Reading an antibody interface, mutation by mutation

The target is a bacterial ABM domain-containing protein: MVGFEILVKIEPEKRAEFLQAFEMFKQIDRQNDSRIDLELFEEVQGPNTFLWMEHWDNGESLSSYYSNNKFISMMGAIEVLGQLIHKRSFKISKENEHA

The starting binder is an antibody Fv: VH: EVKLEESGGGLVQPGGSMKLSCAASGFDFSLSMMDWVRQSPEKGLEWVAEILSKSYNYAIHYAESVKGRFTVSRDDSKSSVYLQMNSLRAEDTGIYYCSGASYNYWGQGTLVTVSA VL: QVVLTQSPGIMSASPGEKVTITCSASSSVLEMYWFQQKPGTSPKLWIYSNNVLASGVPARFRGSGSGTSYSLTISRMEAEDAATYYCQQHGEDSRTFGGGTKLEIK

Co-folded model of the target and the binder:
């Protein structure tokens, strides 16, 4: 299992625009059985700080998703509406599934 | 707007020690992961170390070539990251950059020369 | 450890030509970053997550690839594109740069 996390800080005046863009992104990008989940979290003590997390069943599908025009467009929107704080891709091995 | 400024480079003998500093402004340093990257004519760009934010318990990773000799640290109250370099070798010679927010921000670099 | 091999090491292109720079990994990687560097300056993030252009990067640039084979393409070379380009793979706790490709204007 593989995934990524993207931590962003959105300008306060751009919050509504960001949330609307992300909802549109989720609706349009509903395909591919290899995606396990997609979540957007907001940090409780950091308003307008959002964590976008996705889990995928394999690395090939995730790597192909990075080339998807919808993913690329959403990353572009983030750079206009706020600041990228970090991005991390990760792998979860079968040995770690017991936790 | 965003500014990263490295300092502390210079000339040092093999086996010596040196501490690099990087002062940051214009972004949320305390939420950001920070990296050290070095560059030499012989090896090009080489990742040295990363230090994650408080949310990740300040987790640290090193390149194998520097593990055990270099120590990265950060002080969020000063928006600064540091690289303590010990047991320096000729192959450690290069320009040392600090970088932040998954490589979106870079300093100008500080030159470290390890020579007898 | 993943080894990245960039090809070619040096190349020249005339204005308006299509340019392709390749980056081959010794084992499959999830994510490739690309950096541009001009003499006397710091590296700049150019392309991240395989194909996302960093802020301010012209639309003539494109990244592509998956697994062990990645490329950076310029649809029409411009004089300002002359620079050295580095690929970088991202693992969970390690990063590896390629050796660089120096792109010159003819």
């Amino acid at each position: 299992m593989v995934g990524f996390e993207i931590l962003v800080k959105i300008e306060p005046e751009k919050r509504a625009e960001f949330l609307q863009a992300f909802e549109m992104f989720k609706q349009i990008d509903r395909q591919n059985d290899s995606r396990i989940d997609l979540e957007l979290f907001e940090e409780v003590q950091g308003p307008n700080t959002f964590l976008w997390m996705e889990h995928w069943d394999n690395g090939e599908s995730l790597s192909s998703y990075y080339s998807n025009n919808k993913f690329i467009s959403m990353m572009g929107a983030i750079e206009v509406l706020g600041q990228l704080i970090h991005k991390r891709s990760f792998k979860i091995s079968k040995e770690n599934e017991h936790a | 707007e965003v500014k990263l400024e490295e300092s502390g480079g210079g000339l040092v003998q093999p086996g010596g020690s040196m501490k690099l500093s990087c002062a940051a402004s214009g972004f949320d340093f305390s939420l950001s992961m920070m990296d050290w990257v070095r560059q030499s004519p012989e090896k090009g760009l080489e990742w040295v170390a990363e230090i994650l934010s408080k949310s990740y318990n300040y987790a640290i990773h090193y390149a194998e070539s520097v593990k055990g000799r270099f120590t990265v640290s950060r002080d969020d109250s000063k928006s600064s990251v540091y690289l303590q370099m010990n047991s320096l070798r000729a192959e450690d010679t290069g320009i040392y950059y600090c970088s932040g927010a998954s490589y979106n921000y870079w300093g100008q670099g500080t030159l470290v020369t390890v020579s007898a | 450890q993943v080894v990245l091999t960039q090809s070619p090491g040096i190349m020249s292109a005339s204005p308006g030509e299509k340019v392709t720079i390749t980056c081959s990994a010794s084992s499959s990687v999830l994510e490739m970053y690309w950096f541009q560097q001009k003499p006397g300056t710091s590296p700049k993030l150019w392309i991240y997550s395989n194909n996302v252009l960093a802020s301010g990067v012209p639309a003539r640039f494109r990244g592509s690839g998956s697994g062990t084979s990645y490329s950076l393409t310029i649809s029409r070379m411009e004089a300002e594109d002359a620079a050295t380009y580095y690929c970088q793979q991202h693992g969970e706790d390690s990063r590896t740069f390629g050796g660089g490709t120096k792109l010159e204007i003819k």

The site spans a strand edge, running from Q83 to K91 and rich in basic residues, and neighboring helices that present S63, Y66, I72, M75 and E79. Antibody residues are marked HC or LC for the heavy or light chain and numbered sequentially along each chain; unmarked residues belong to the target. Every structure and every verdict on binding here comes from computation, not measurement. Each mutant is compared with the parent, meaning the best design so far.

What happens with HC L52I + HC Y105S + LC S49R? The predicted effect is strongly negative, and the mutant has no reliable docked structure. In the parent, HC L52 rests against R88, HC Y105 grazes Q83, and LC S49 sits against Y66 while hydrogen bonding to K87. A bulky cation beside that lysine is a plausible culprit, though the three mutations are not separated here.

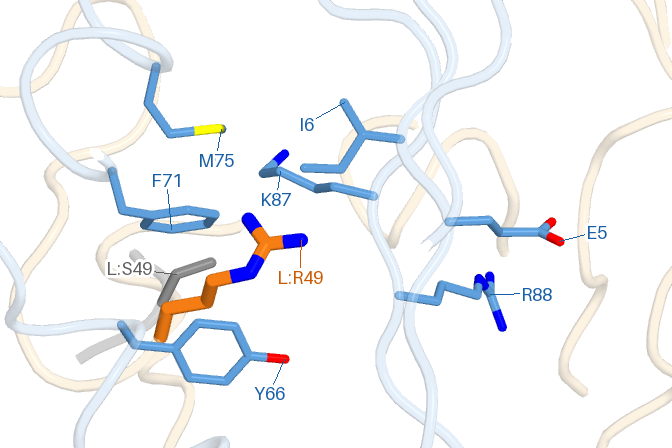
LC S49R near Y66, K87 and R88, with the old side chain in gray, the new one in orange and target residues in blue. Here and below, any dashes link polar atoms that lie close in one sampled model; only those that persist from model to model count as bonds in the text.

How does LC E31L fare? It is expected to reduce affinity sharply, again leaving the binding mode uncertain. This CDR-L1 glutamate forms a salt bridge with K87, hydrogen bonds to S89 and lies against Y66. Leucine can make neither polar interaction, which suggests that the carboxylate anchors the interface.

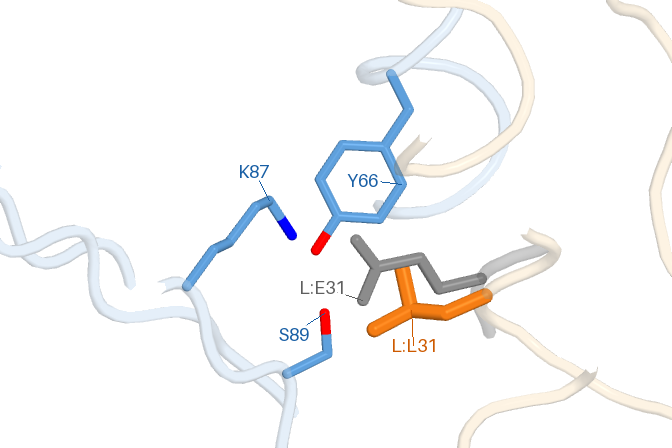
LC E31L laid onto the parent's pose, with Y66, K87 and S89.

What about HC N104Q, in CDR-H3? The predicted effect is large and positive. Asparagine hardly reaches L84, whereas glutamine packs against it and hydrogen bonds to its backbone. One extra methylene apparently brings the amide within range of the strand. This mutant becomes the parent.

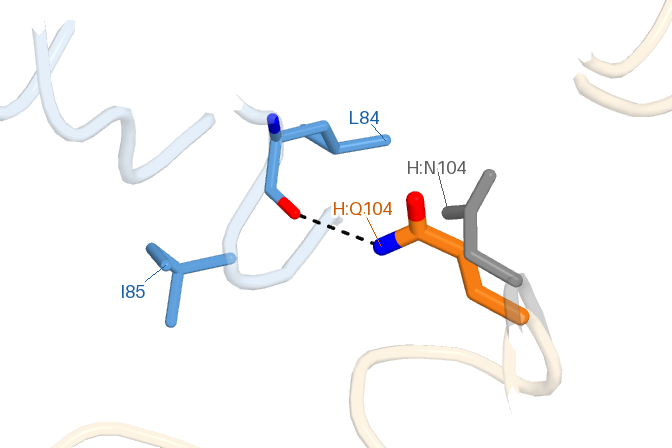
HC N104Q beside L84 and I85.

Where does HC Y56R + HC Q104A lead? This pair is expected to hurt badly. In CDR-H2, the tyrosine packs against and hydrogen bonds to both E5 and H86; arginine gains a salt bridge with E5 and touches L51, but abandons H86. Alanine gives up the hold on L84, and packing on K9 and R88 also thins. The new charge pair evidently cannot cover these losses.

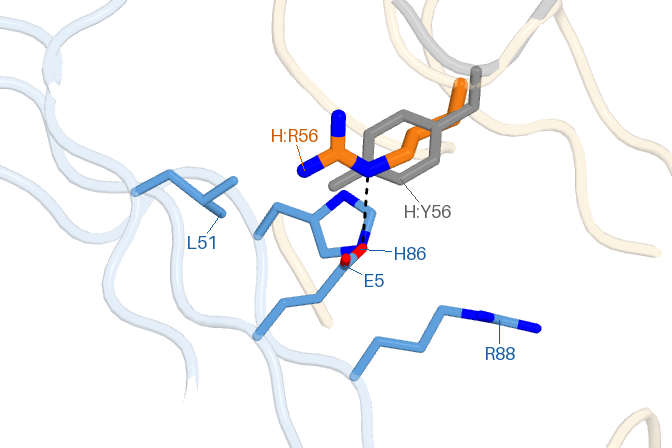
HC Y56R with E5, L51, H86 and R88.

And HC S102T + HC Q104A? A steep drop in affinity is predicted. Threonine keeps the serine's hydrogen bond to the K87 backbone, with its packing shifted from H86 to K87. The L84 contact disappears again, as does the hydrogen bond from HC Y56 to H86. Removing the glutamine is the likely common cause in these two mutants, although neither isolates it.

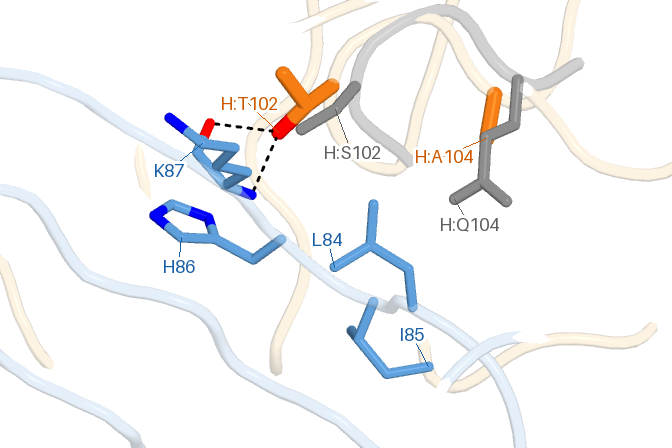
HC S102T + HC Q104A along L84, I85, H86 and K87.

What does HC F27I + LC L30I do? The predicted effect is neutral, so the parent stays. Neither residue at HC 27 makes a lasting target contact. At LC 30, isoleucine keeps V2 but trades S89, F90 and K91 for G59, L62 and a backbone hydrogen bond to S63, apparently an even exchange.

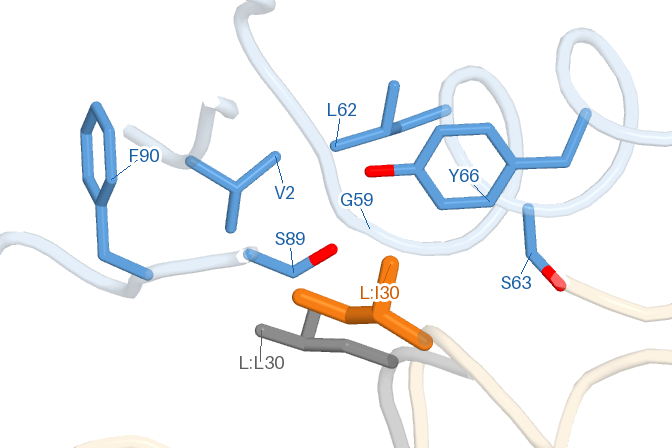
LC L30I among V2, G59, L62, S63, S89 and F90.

How does HC L52I behave alone? Affinity is expected to stay about the same, and the mutation is not kept. Both isomers lie against R88. This suggests that the first mutant's trouble came from its other mutations.

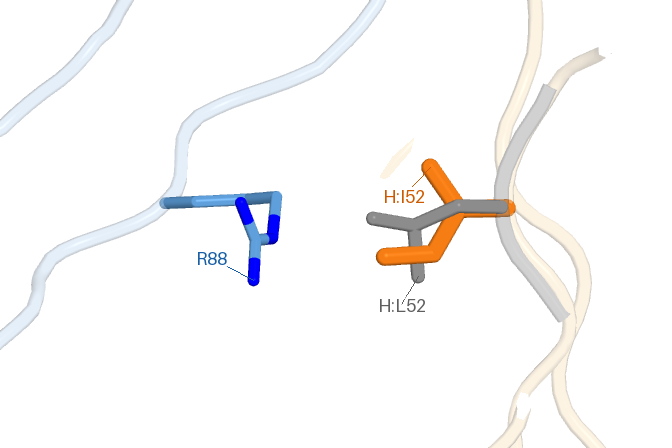
HC L52I next to R88.

What comes of HC A101S + HC Q104R + LC V52I? The combination is expected to hurt. HC 101 still only brushes I85, and LC 52 still covers F71 and M75. The clearest change is that arginine leaves L84 for a salt bridge with E79, while LC S55 loses its hydrogen bond to that glutamate. The backbone bond to L84 may be worth more than the charge pair.

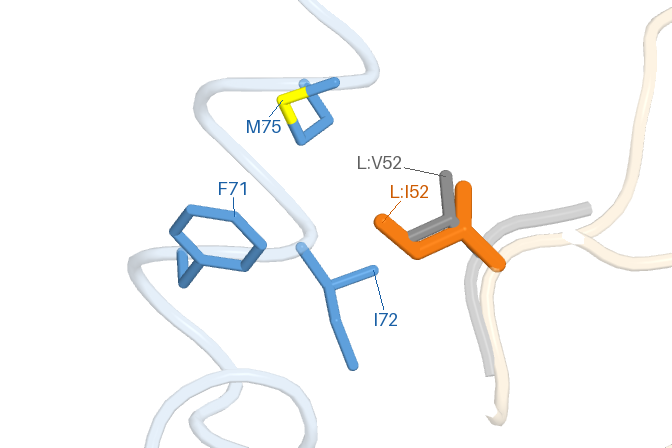
LC V52I facing F71, I72 and M75.

What is the effect of HC M33F + LC N51A? It is predicted to be positive, and both mutations enter the parent. Phenylalanine in CDR-H1 keeps methionine's contacts with H86 and R88, offering a flat ring that should suit both side chains. Alanine in CDR-L2 retains I72 and adds S67. Elsewhere, the HC L31 backbone gains a hydrogen bond to H86, and LC R95 no longer sits close to the like-charged R88. Either mutation could be responsible.

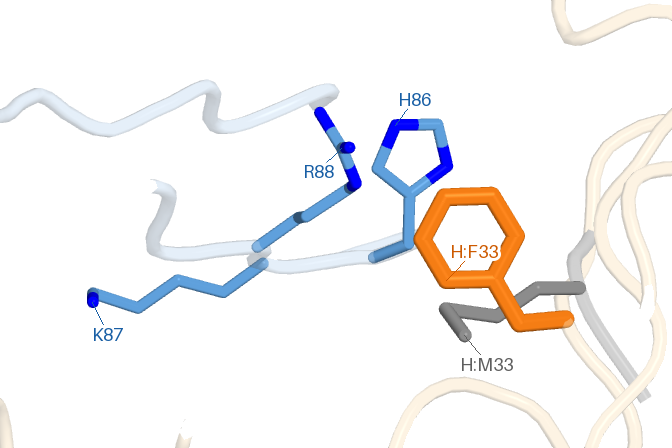
HC M33F with H86, K87 and R88.

How about HC L31M + HC Y105F? No real change in affinity is expected. Methionine reaches L7 and T49 and preserves the backbone bond to H86, while phenylalanine lacks the hydroxyl that bonded to Q83. Gain and loss may cancel, or both may be minor. The parent is unchanged.

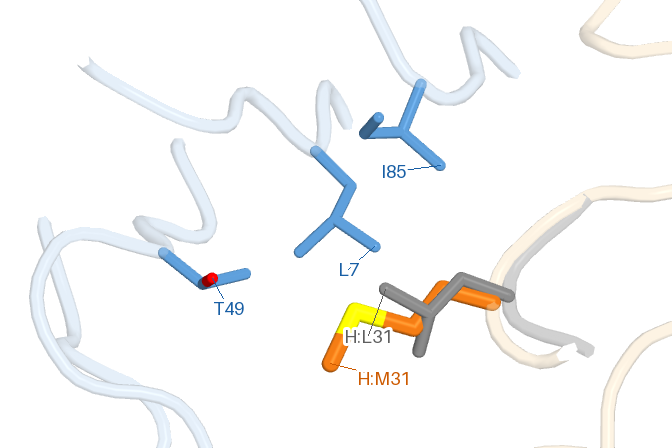
HC L31M near L7, T49 and I85.

What does HC L31M + HC S102H bring? Here the predicted effect is negative. Methionine again reaches L7 and T49, but the backbone bond to H86 is gone. Histidine keeps the bond to the K87 backbone and packs on L84 and K87, while other antibody contacts with R88, F90 and Y66 drop away. The larger ring may be nudging the antibody out of position.

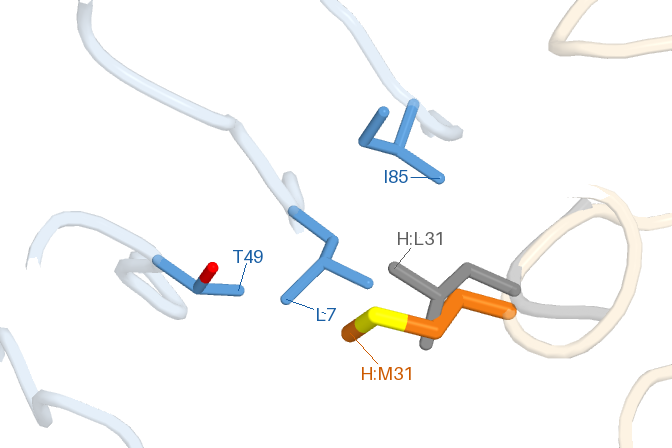
HC L31M with L7, T49 and I85.

How does HC F33G + LC S28H + LC L30F turn out? It is expected to reduce affinity. Glycine removes the ring over H86 and R88, and the HC L31 bond to H86 goes too. The histidine only skims E60, where serine had no steady contact, and the new phenylalanine keeps most of leucine's contacts but loses F90. The lost HC ring is the likeliest cause, even though HC E50 gains a salt bridge with R88.

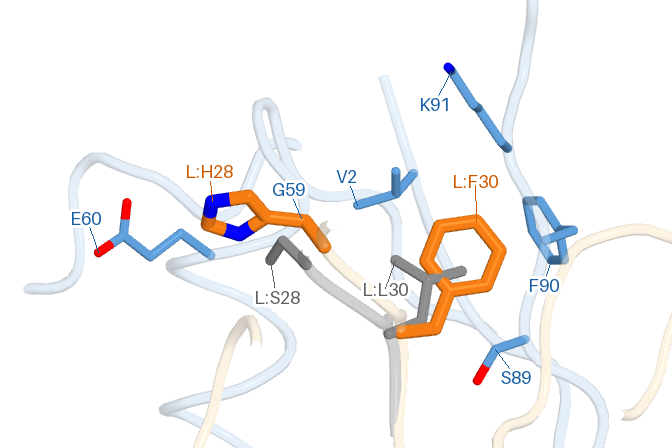
LC L30F + LC S28H near V2, G59, E60, S89, F90 and K91.

What happens with LC Y33D? The predicted effect is negligible, and it is not adopted. Tyrosine is only marginally in touch with K87, and aspartate makes no stable contact at all. An acid near a lysine seems to add little unless the two actually pair.

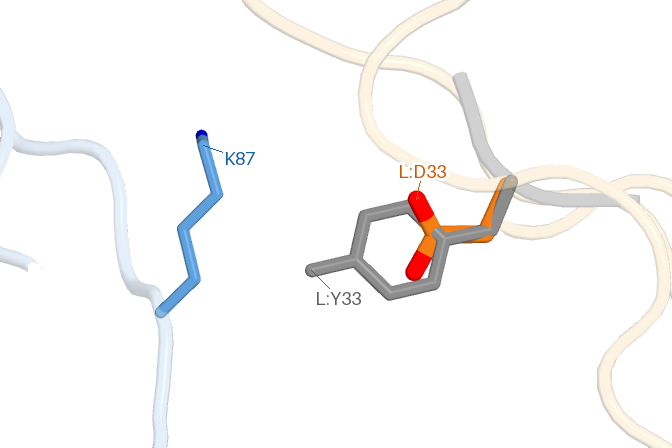
LC Y33D near K87.

And LC S55G? It is expected neither to help nor to hurt, so the parent stands. A faint contact with E79 becomes a hydrogen bond from the glycine backbone. The contacts do not explain why this brings no gain.

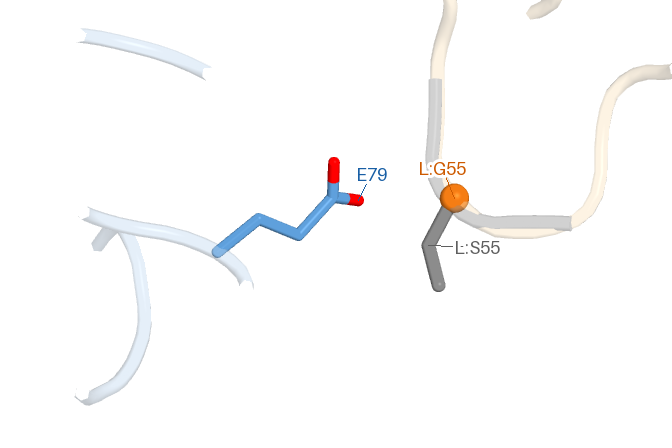
LC S55G beside E79.

What about HC A101G + LC N50T + LC E92D? This mutant is expected to enhance affinity and becomes the parent. In CDR-L3, aspartate keeps F90 and adds packing on K91 plus a hydrogen bond to its backbone. Glycine, like alanine, hardly engages I85. Threonine gives up asparagine's hydrogen bonds to S63, and HC Q104 loses its packing on L84 but keeps the backbone bond. The new hold on K91 is a plausible source of the gain, though it is never tested alone.

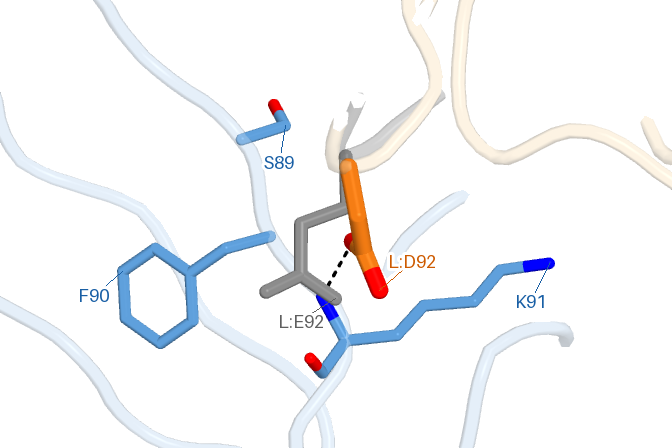
LC E92D with S89, F90 and K91.

The best design overall carries HC M33F + HC A101G + HC N104Q + LC N50T + LC N51A + LC E92D. Its modelled interface is confident, and its predicted affinity is far above that of the start: VH: EVKLEESGGGLVQPGGSMKLSCAASGFDFSLSFMDWVRQSPEKGLEWVAEILSKSYNYAIHYAESVKGRFTVSRDDSKSSVYLQMNSLRAEDTGIYYCSGGSYQYWGQGTLVTVSA VL: QVVLTQSPGIMSASPGEKVTITCSASSSVLEMYWFQQKPGTSPKLWIYSTAVLASGVPARFRGSGSGTSYSLTISRMEAEDAATYYCQQHGDDSRTFGGGTKLEIK

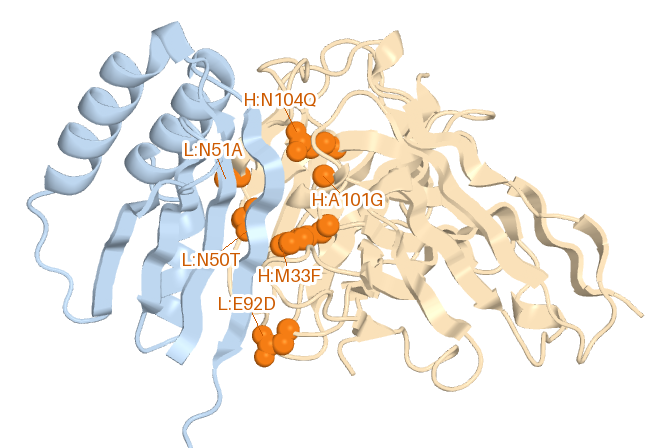
The final complex, with the target in pale blue, the antibody in pale orange and the side chains that differ from the start as orange spheres.

For this target, the predictions favor hydrogen bonds along the exposed strand backbone: glutamine at HC 104 for L84, a small serine at HC 102 for K87 and, less certainly, aspartate at LC 92 for K91. They favor glutamate at LC 31 to pair with K87, with serine beside it at LC 49, and aromatic rings at HC 33 and HC 56 over H86 and R88. Modest hydrophobic side chains at LC 30, LC 51 and LC 52 suit the patches around V2, I72 and M75. The clearest thing to avoid is removing the LC 31 carboxylate. On the evidence of combined mutants, the predictions also disfavor arginine at LC 49, stripping the side chains from HC 33 or HC 104, and trading established hydrogen bonds for an arginine salt bridge at HC 56 or HC 104.